Researcher: The target is biopolymer transport protein ExbD/TolR from Pleionea mediterranea: MSPLTKSSKPSGESKSLVIRISTGDLVSLDGRDVAISAIAANVQTWRVKNPESSVVLLTDPGASTSSLVKVADGVRQAGVFDIKISPMQ

The starting antibody Fv, with heavy (HC) and light (LC) chains each numbered sequentially: VH: QVQLQESGPGLVKPSQTLSLTCTVSGYSITSGGDWNWIRQHPGKGLEWIGYILDRGVAIYNPSLKSRVTISRDTSKNQFSLKLSSVTAADTAVYYCARRGKKDSYWGQGTLVTVSS VL: DVVMTQSPLSLPVTLGQPASISCRSSQSFNGGIGLQNLEWFQQRPGQSPRLLIYGASNRASGVPDRFSGSGSGTDFTLKISRVEAEDVGVYYCYQSLITPDTFGQGTKLEIK

Predicted structure:
Amino acid sequence: MSPLTKSSKPSGESKSLVIRISTGDLVSLDGRDVAISAIAANVQTWRVKNPESSVVLLTDPGASTSSLVKVADGVRQAGVFDIKISPMQ
Amino acid sequence: QVQLQESGPGLVKPSQTLSLTCTVSGYSITSGGDWNWIRQHPGKGLEWIGYILDRGVAIYNPSLKSRVTISRDTSKNQFSLKLSSVTAADTAVYYCARRGKKDSYWGQGTLVTVSS
Amino acid sequence: DVVMTQSPLSLPVTLGQPASISCRSSQSFNGGIGLQNLEWFQQRPGQSPRLLIYGASNRASGVPDRFSGSGSGTDFTLKISRVEAEDVGVYYCYQSLITPDTFGQGTKLEIK
Repeated sequence: MSPLTKSSKPSGESKSLVIRISTGDLVSLDGRDVAISAIAANVQTWRVKNPESSVVLLTDPGASTSSLVKVADGVRQAGVFDIKISPMQ
Repeated sequence: QVQLQESGPGLVKPSQTLSLTCTVSGYSITSGGDWNWIRQHPGKGLEWIGYILDRGVAIYNPSLKSRVTISRDTSKNQFSLKLSSVTAADTAVYYCARRGKKDSYWGQGTLVTVSS
Repeated sequence: DVVMTQSPLSLPVTLGQPASISCRSSQSFNGGIGLQNLEWFQQRPGQSPRLLIYGASNRASGVPDRFSGSGSGTDFTLKISRVEAEDVGVYYCYQSLITPDTFGQGTKLEIK
């Protein structure tokens, strides 16, 4: 681990995933609408190519706390715990 | 080996725009991580300015959002900071940094003094 | 903004003795800061900050095992089991859960 470059950056890819939460519980993932119940599966799929990806939750002013919690829970269920919450103002 | 290096003018006059560039070697800025600007005021602690993601989305400290732009030039593997309408309160050492999950790479820092 | 409050701000320590630095976050989401969003940095005199601890308790590569992190919720601790001369510097806790990312005020560790 300490001296090497090998497995710490295996593909050179660990692209972040952006999930936007809008008014009315509308959620998009990379600009594509998804159901909140499908968040975990979509994040799991993303992790196949991006195993160390972080997730950024962009929240519109009208997004509910309930939707934010549900989306965050789905992301955690997919095994991603490095979550950033960023209000869009 | 990943290396980051800040460049730009060390002296900026009030009301002008502070402009800095971070040149990254050993890793592509499009491959992952958060590409940050962080500053440290004289004798004080660290303040996060914002970052640009590997995919080009920029996120800013709300206290600076009206004056800050972070952008990138992927062909040169560089990302940049512009801070407009500067005052003496913007005098600081400016760092660029990559934040990963288990690692963090920082430039050496560059002092920018805002003075008449 | 999530405020990260460190204690003490100044920490004189005798060589070979333990040191402990506390960091408390203002409450932000589900009663605290997620473990993966809490990090500790060391800044030696004249140098850039260096990651010491990620995920609240995991040592970064190259960090000696005399450094350890612990805590959860809003209360976190960095410990140095036996302070060495090279440990002189300023230590910062840091949260990345809610924008803006914020650092604690810093704790200056000095050898007395």

Modeller: All structures and binding outcomes here are computed, not measured.

Researcher: Is binding diminished in the HC Y27->H/LC S96->Y variant?

Modeller: Yes, it is predicted to be. LC S96 in CDR-L3 has a backbone hydrogen bond with target K84, whereas tyrosine only grazes D82 and K84. HC 27 stays marginal, and HC S31 and D54 lose hydrogen bonds to target S14 and S16.

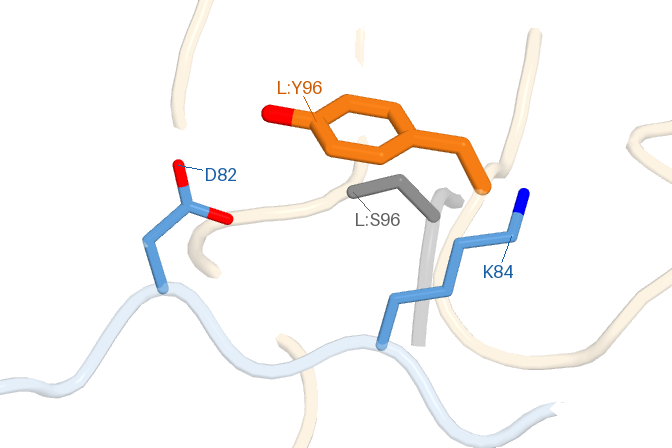
LC S96->Y beside target D82 and K84, with the old side chain gray, the new one orange and target residues blue. Throughout, dashed lines are the polar contacts of just the one model drawn; the text counts only contacts that most of the models share.

Researcher: Does HC D54->W/HC R98->Q undermine what the parent sequence does well?

Modeller: Yes, in the prediction it does. In CDR-H2, tryptophan keeps the hydrogen bond to the target S16 backbone but loses aspartate's second bond to that serine. HC Q98 adds little, the pose shifts, and HC R99 loses its salt bridge with target D82.

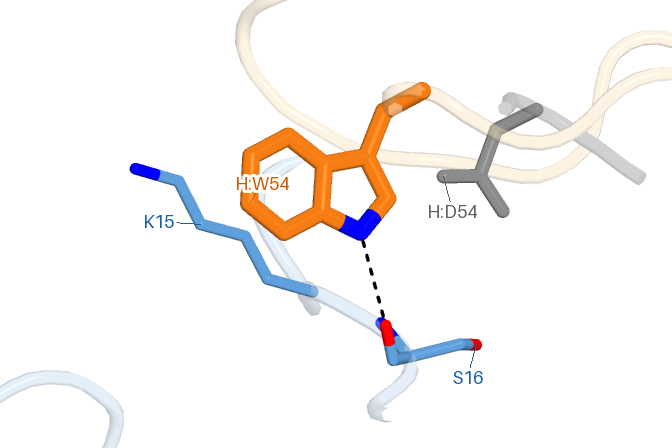
HC D54->W with target K15 and S16.

Researcher: I need a binder at least as good as the parent sequence. Does LC T99->P/LC D101->L clear that bar?

Modeller: No, it is predicted to fall far short, with no reliable pose. LC T99 pairs backbone to backbone with target I85 and hydrogen-bonds to S86. Proline lacks both the amide hydrogen and the hydroxyl, which may matter. Leucine also cannot form the salt bridge from LC D101 to target K84.

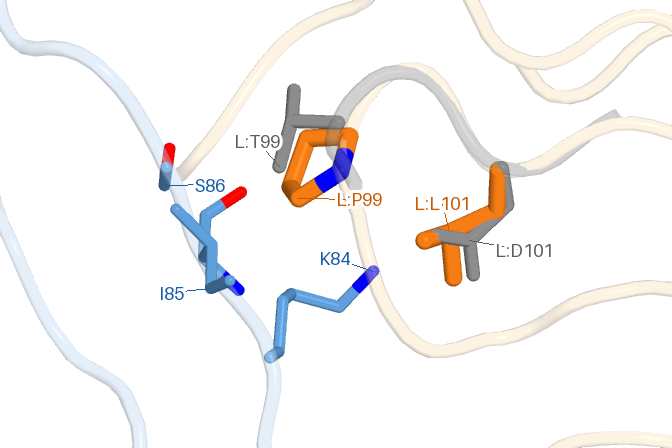
LC T99->P/LC D101->L laid onto the parent's pose, with target K84, I85 and S86.

Researcher: Does HC D54->S/LC I98->Q leave binding intact?

Modeller: No, modelled binding is severely impaired, and the placement is uncertain. Serine may be too short to reproduce aspartate's bonds to target S16, while glutamine puts a polar group near target I85, which LC I98 only brushes.

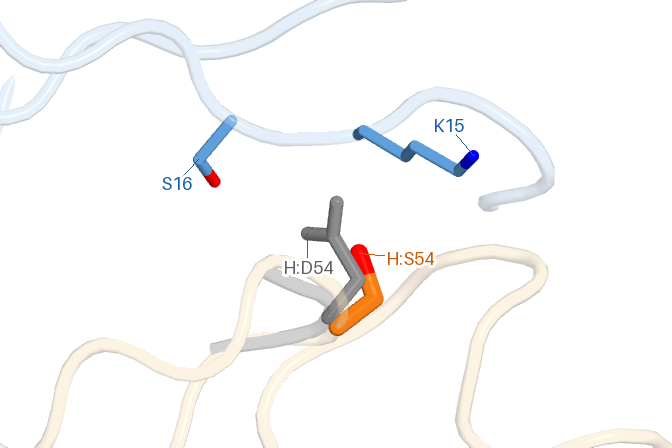
HC D54->S with target K15 and S16.

Researcher: Is the binder improved by HC I59->F/LC I98->A?

Modeller: It appears not; predicted binding worsens sharply, with no dependable complex. HC I59 rests against target S86, where a ring might not fit. Alanine trims LC I98 near target I85, so either mutation could be responsible.

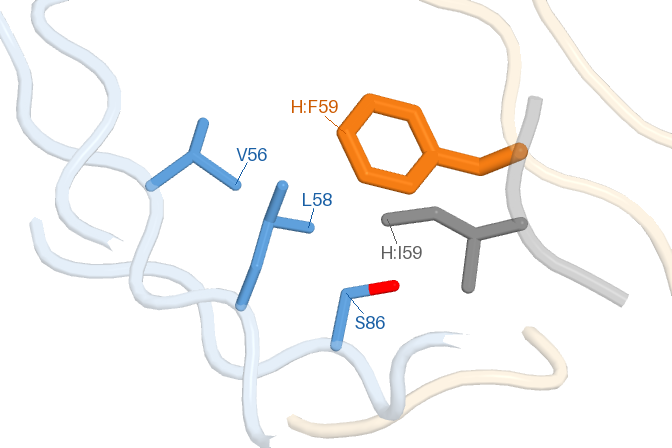
HC I59->F with target V56, L58 and S86.

Researcher: Is binding diminished with HC L53->H/LC T99->R?

Modeller: Yes, greatly in the prediction, which settles on no trustworthy pose. Histidine brings polarity where leucine lies against target S16 and V56. Arginine, like proline before it, removes the small hydroxyl-bearing side chain that seems to suit target S86.

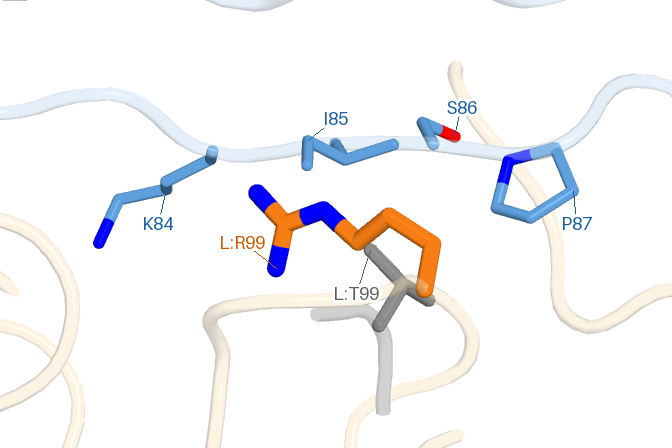
LC T99->R with target K84, I85, S86 and P87.

Researcher: Does LC Q36->F/LC D101->S undermine the parent sequence?

Modeller: No, it is predicted to build on it, and becomes the new parent. In CDR-L1, glutamine contacts target F81 and D82, but phenylalanine only D82. Serine gives up the salt bridge to target K84. The pose shifts, LC N37 gains a hydrogen bond to D82, and LC F29 loses target L68, V69 and I85. These contacts don't readily explain the gain.

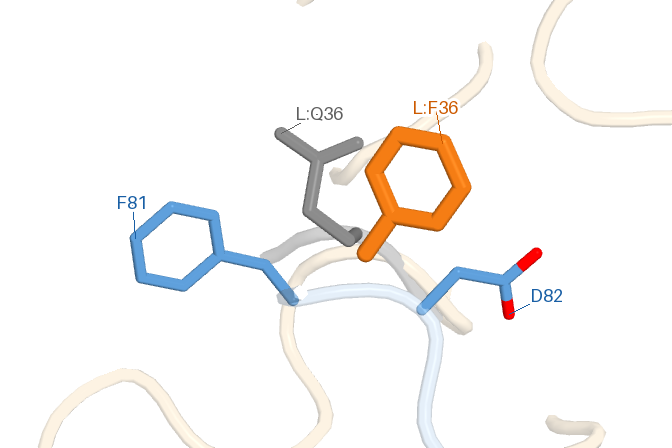
LC Q36->F with target F81 and D82.

Researcher: Does HC D54->S/LC F36->N at least match that parent?

Modeller: No, its predicted binding falls well short. Serine loses both hydrogen bonds to target S16 and merely skims K15. Asparagine makes no lasting contact, and the neighbouring LC N37 loses its bond to target D82.

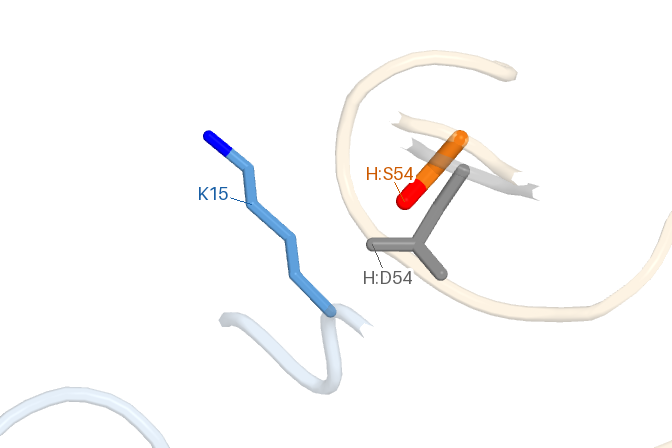
HC D54->S near target K15, with the old binder laid onto the new pose.

Researcher: Does HC G33->S/LC F36->Q leave binding intact?

Modeller: No, it badly impairs modelled binding. Serine in CDR-H1 gains a backbone hydrogen bond with target S14, and glutamine contacts F81 instead of D82. LC N37 again loses its bond to D82, though that hardly accounts for so large a drop.

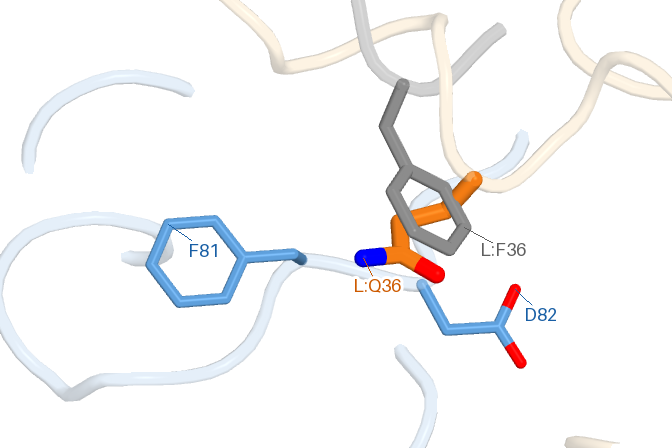
LC F36->Q with target F81 and D82.

Researcher: Is the binder improved by HC R55->Y/HC I59->N?

Modeller: It appears not; the prediction is much worse and the pose unresolved. In the parent, HC R55 contacts target K15, hydrogen-bonds to the S16 backbone and forms a salt bridge with D30. Tyrosine removes that charge, while asparagine replaces the hydrophobic side chain against target S86.

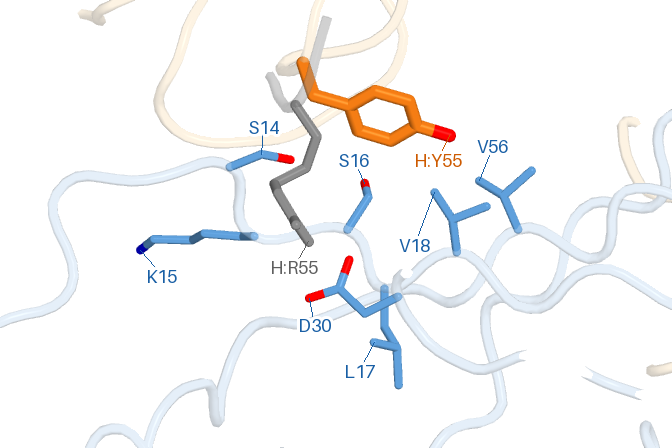
HC R55->Y amid target S14 to V18, D30 and V56.

Researcher: Is binding diminished by HC Y51->G/HC R99->Y?

Modeller: Yes, heavily by prediction, leaving no credible pose. Glycine removes the side chain lying against target K84. Tyrosine in CDR-H3 relieves a like-charge approach to K84 but sacrifices the salt bridge with target D82.

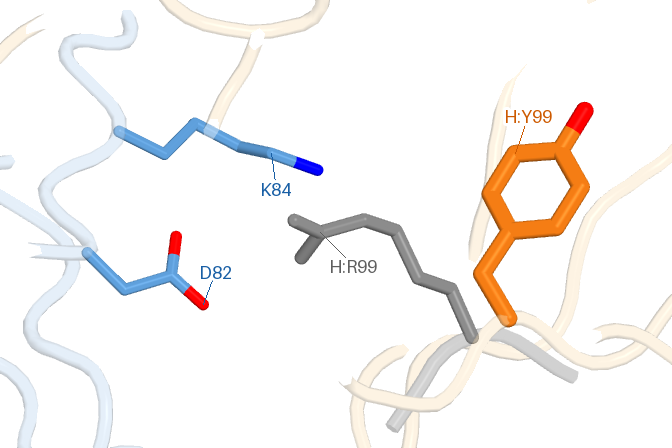
HC R99->Y with target D82 and K84.

Researcher: Does LC F36->K/LC N37->F undermine the parent sequence?

Modeller: Yes, severely in the model, which cannot place the antibody with certainty. LC N37 hydrogen-bonds to target D82 and the I83 backbone, which a phenyl ring cannot do. Lysine might complement D82, but the pair shows no such benefit.

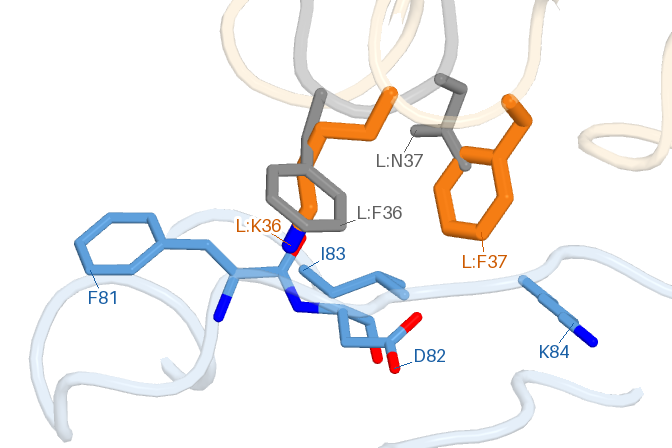
LC F36->K/LC N37->F with target F81, D82, I83 and K84.

Researcher: Does HC D54->G/LC F36->W meet the parent's standard?

Modeller: No, it is expected to bind far more weakly. Neither new residue holds a contact, so the bonds to target S16 and the ring's contact with D82 go. The HC R99 salt bridge disappears too, as do HC contacts with target V56 and K84.

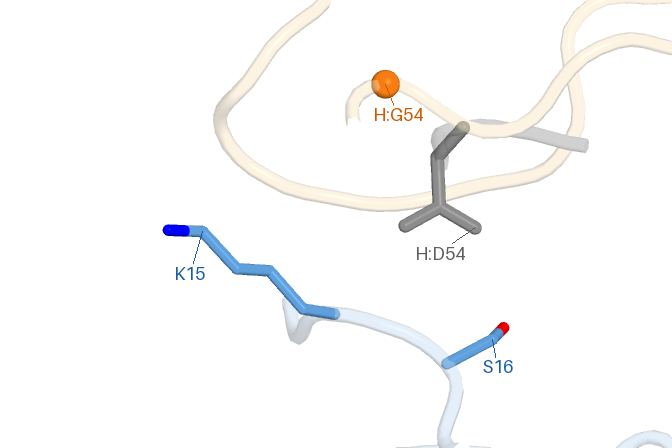
HC D54->G with target K15 and S16.

Researcher: Does HC Y51->L/HC R55->V leave binding intact?

Modeller: Yes, and it improves predicted binding, so both mutations carry forward. Leucine still lies against target K84, and valine against K15, without arginine's links to S16 and D30. HC D34 loses a salt bridge to K84, but HC R99 no longer crowds that like charge. LC S96 regains its backbone bond to K84 and LC L97 meets target I83, so CDR-L3 may be better seated.

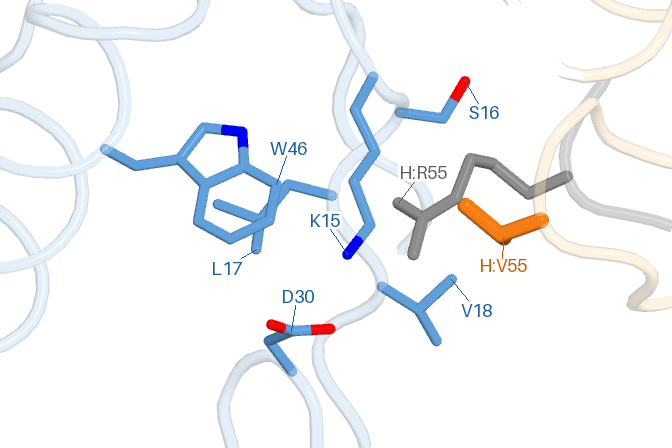
HC R55->V with target K15 to V18, D30 and W46.

Researcher: Is the binder improved by HC G32->P/HC L53->I?

Modeller: It appears not; modelled binding worsens. Proline contacts target S14, E52 and S53, where glycine only skirted G12 to S14, and isoleucine keeps the V56 contact. HC K65 loses target Q89. The contacts give no clear cause, though proline may constrain CDR-H1 unfavourably.

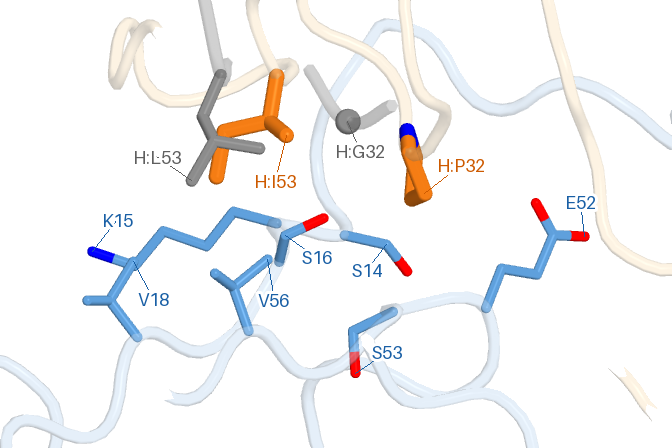
HC G32->P/HC L53->I with target S14 to S16, V18, E52, S53 and V56.

Researcher: Is binding diminished in the HC Y27->H/LC F36->Q variant?

Modeller: No; it is predicted to be enhanced, and both mutations stay. Histidine gives up tyrosine's contacts with target P10 and E13. LC F36 has no stable contact in this parent, whereas glutamine reaches target F81 and D82. LC F29 recovers target L68 and V69, and HC I59 gains K84, though LC L97 loses side-chain contact with I85. Both mutations appeared in poorer variants earlier, so their partners or the surrounding sequence probably matter.

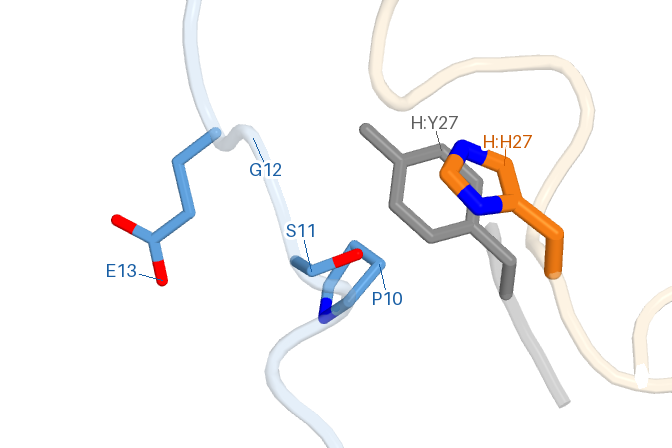
HC Y27->H with target P10, S11, G12 and E13.

Researcher: Which design is best overall?

Modeller: That variant, which has a confidently modelled interface and is predicted to bind far better than the start. It carries HC Y27->H/HC Y51->L/HC R55->V/LC D101->S, with LC 36 back to glutamine: VH: QVQLQESGPGLVKPSQTLSLTCTVSGHSITSGGDWNWIRQHPGKGLEWIGLILDVGVAIYNPSLKSRVTISRDTSKNQFSLKLSSVTAADTAVYYCARRGKKDSYWGQGTLVTVSS VL: DVVMTQSPLSLPVTLGQPASISCRSSQSFNGGIGLQNLEWFQQRPGQSPRLLIYGASNRASGVPDRFSGSGSGTDFTLKISRVEAEDVGVYYCYQSLITPSTFGQGTKLEIK

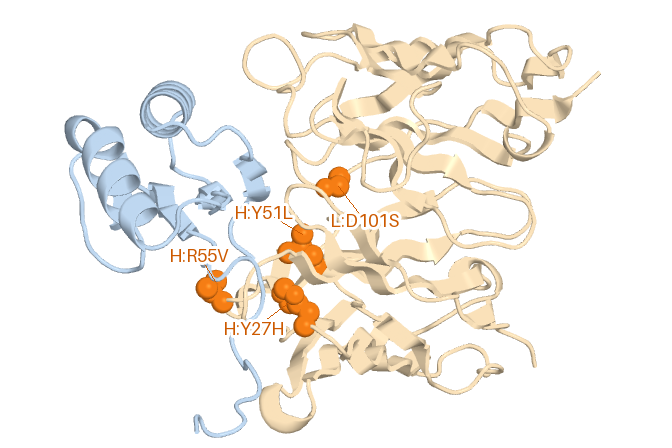
The final complex, with the target pale blue, the binder pale orange and side chains that differ from the start as orange spheres.

Researcher: What does this target want from a binder?

Modeller: The predictions favor hydrogen bonding along the target's I83 to P87 strand. LC L97 and T99 pair with the I85 backbone, T99 also bonds to S86, and LC N37 to the I83 backbone. Target K84 is flanked by HC W48, L51 and I59 and hydrogen-bonded by LC S96 and S101, so it need not have an acidic partner at LC 101.

Around that strand, they favor arginine at HC 99 for target D82, glutamine at LC 36 for F81 and D82 in this background, and an aromatic LC F29 against helical L68, V69 and A72. In CDR-H2, they favor aspartate at HC 54 for target S16, leucine at 53 for V56 and valine at 55 beside K15.

Every variant replacing HC D54, HC I59, LC I98 or LC T99 is predicted to bind worse, as are those removing LC N37 or HC R99 or altering the CDR-H1 glycines at 32 and 33. Those are the changes to avoid, although all mutations came in pairs, so no single effect is isolated.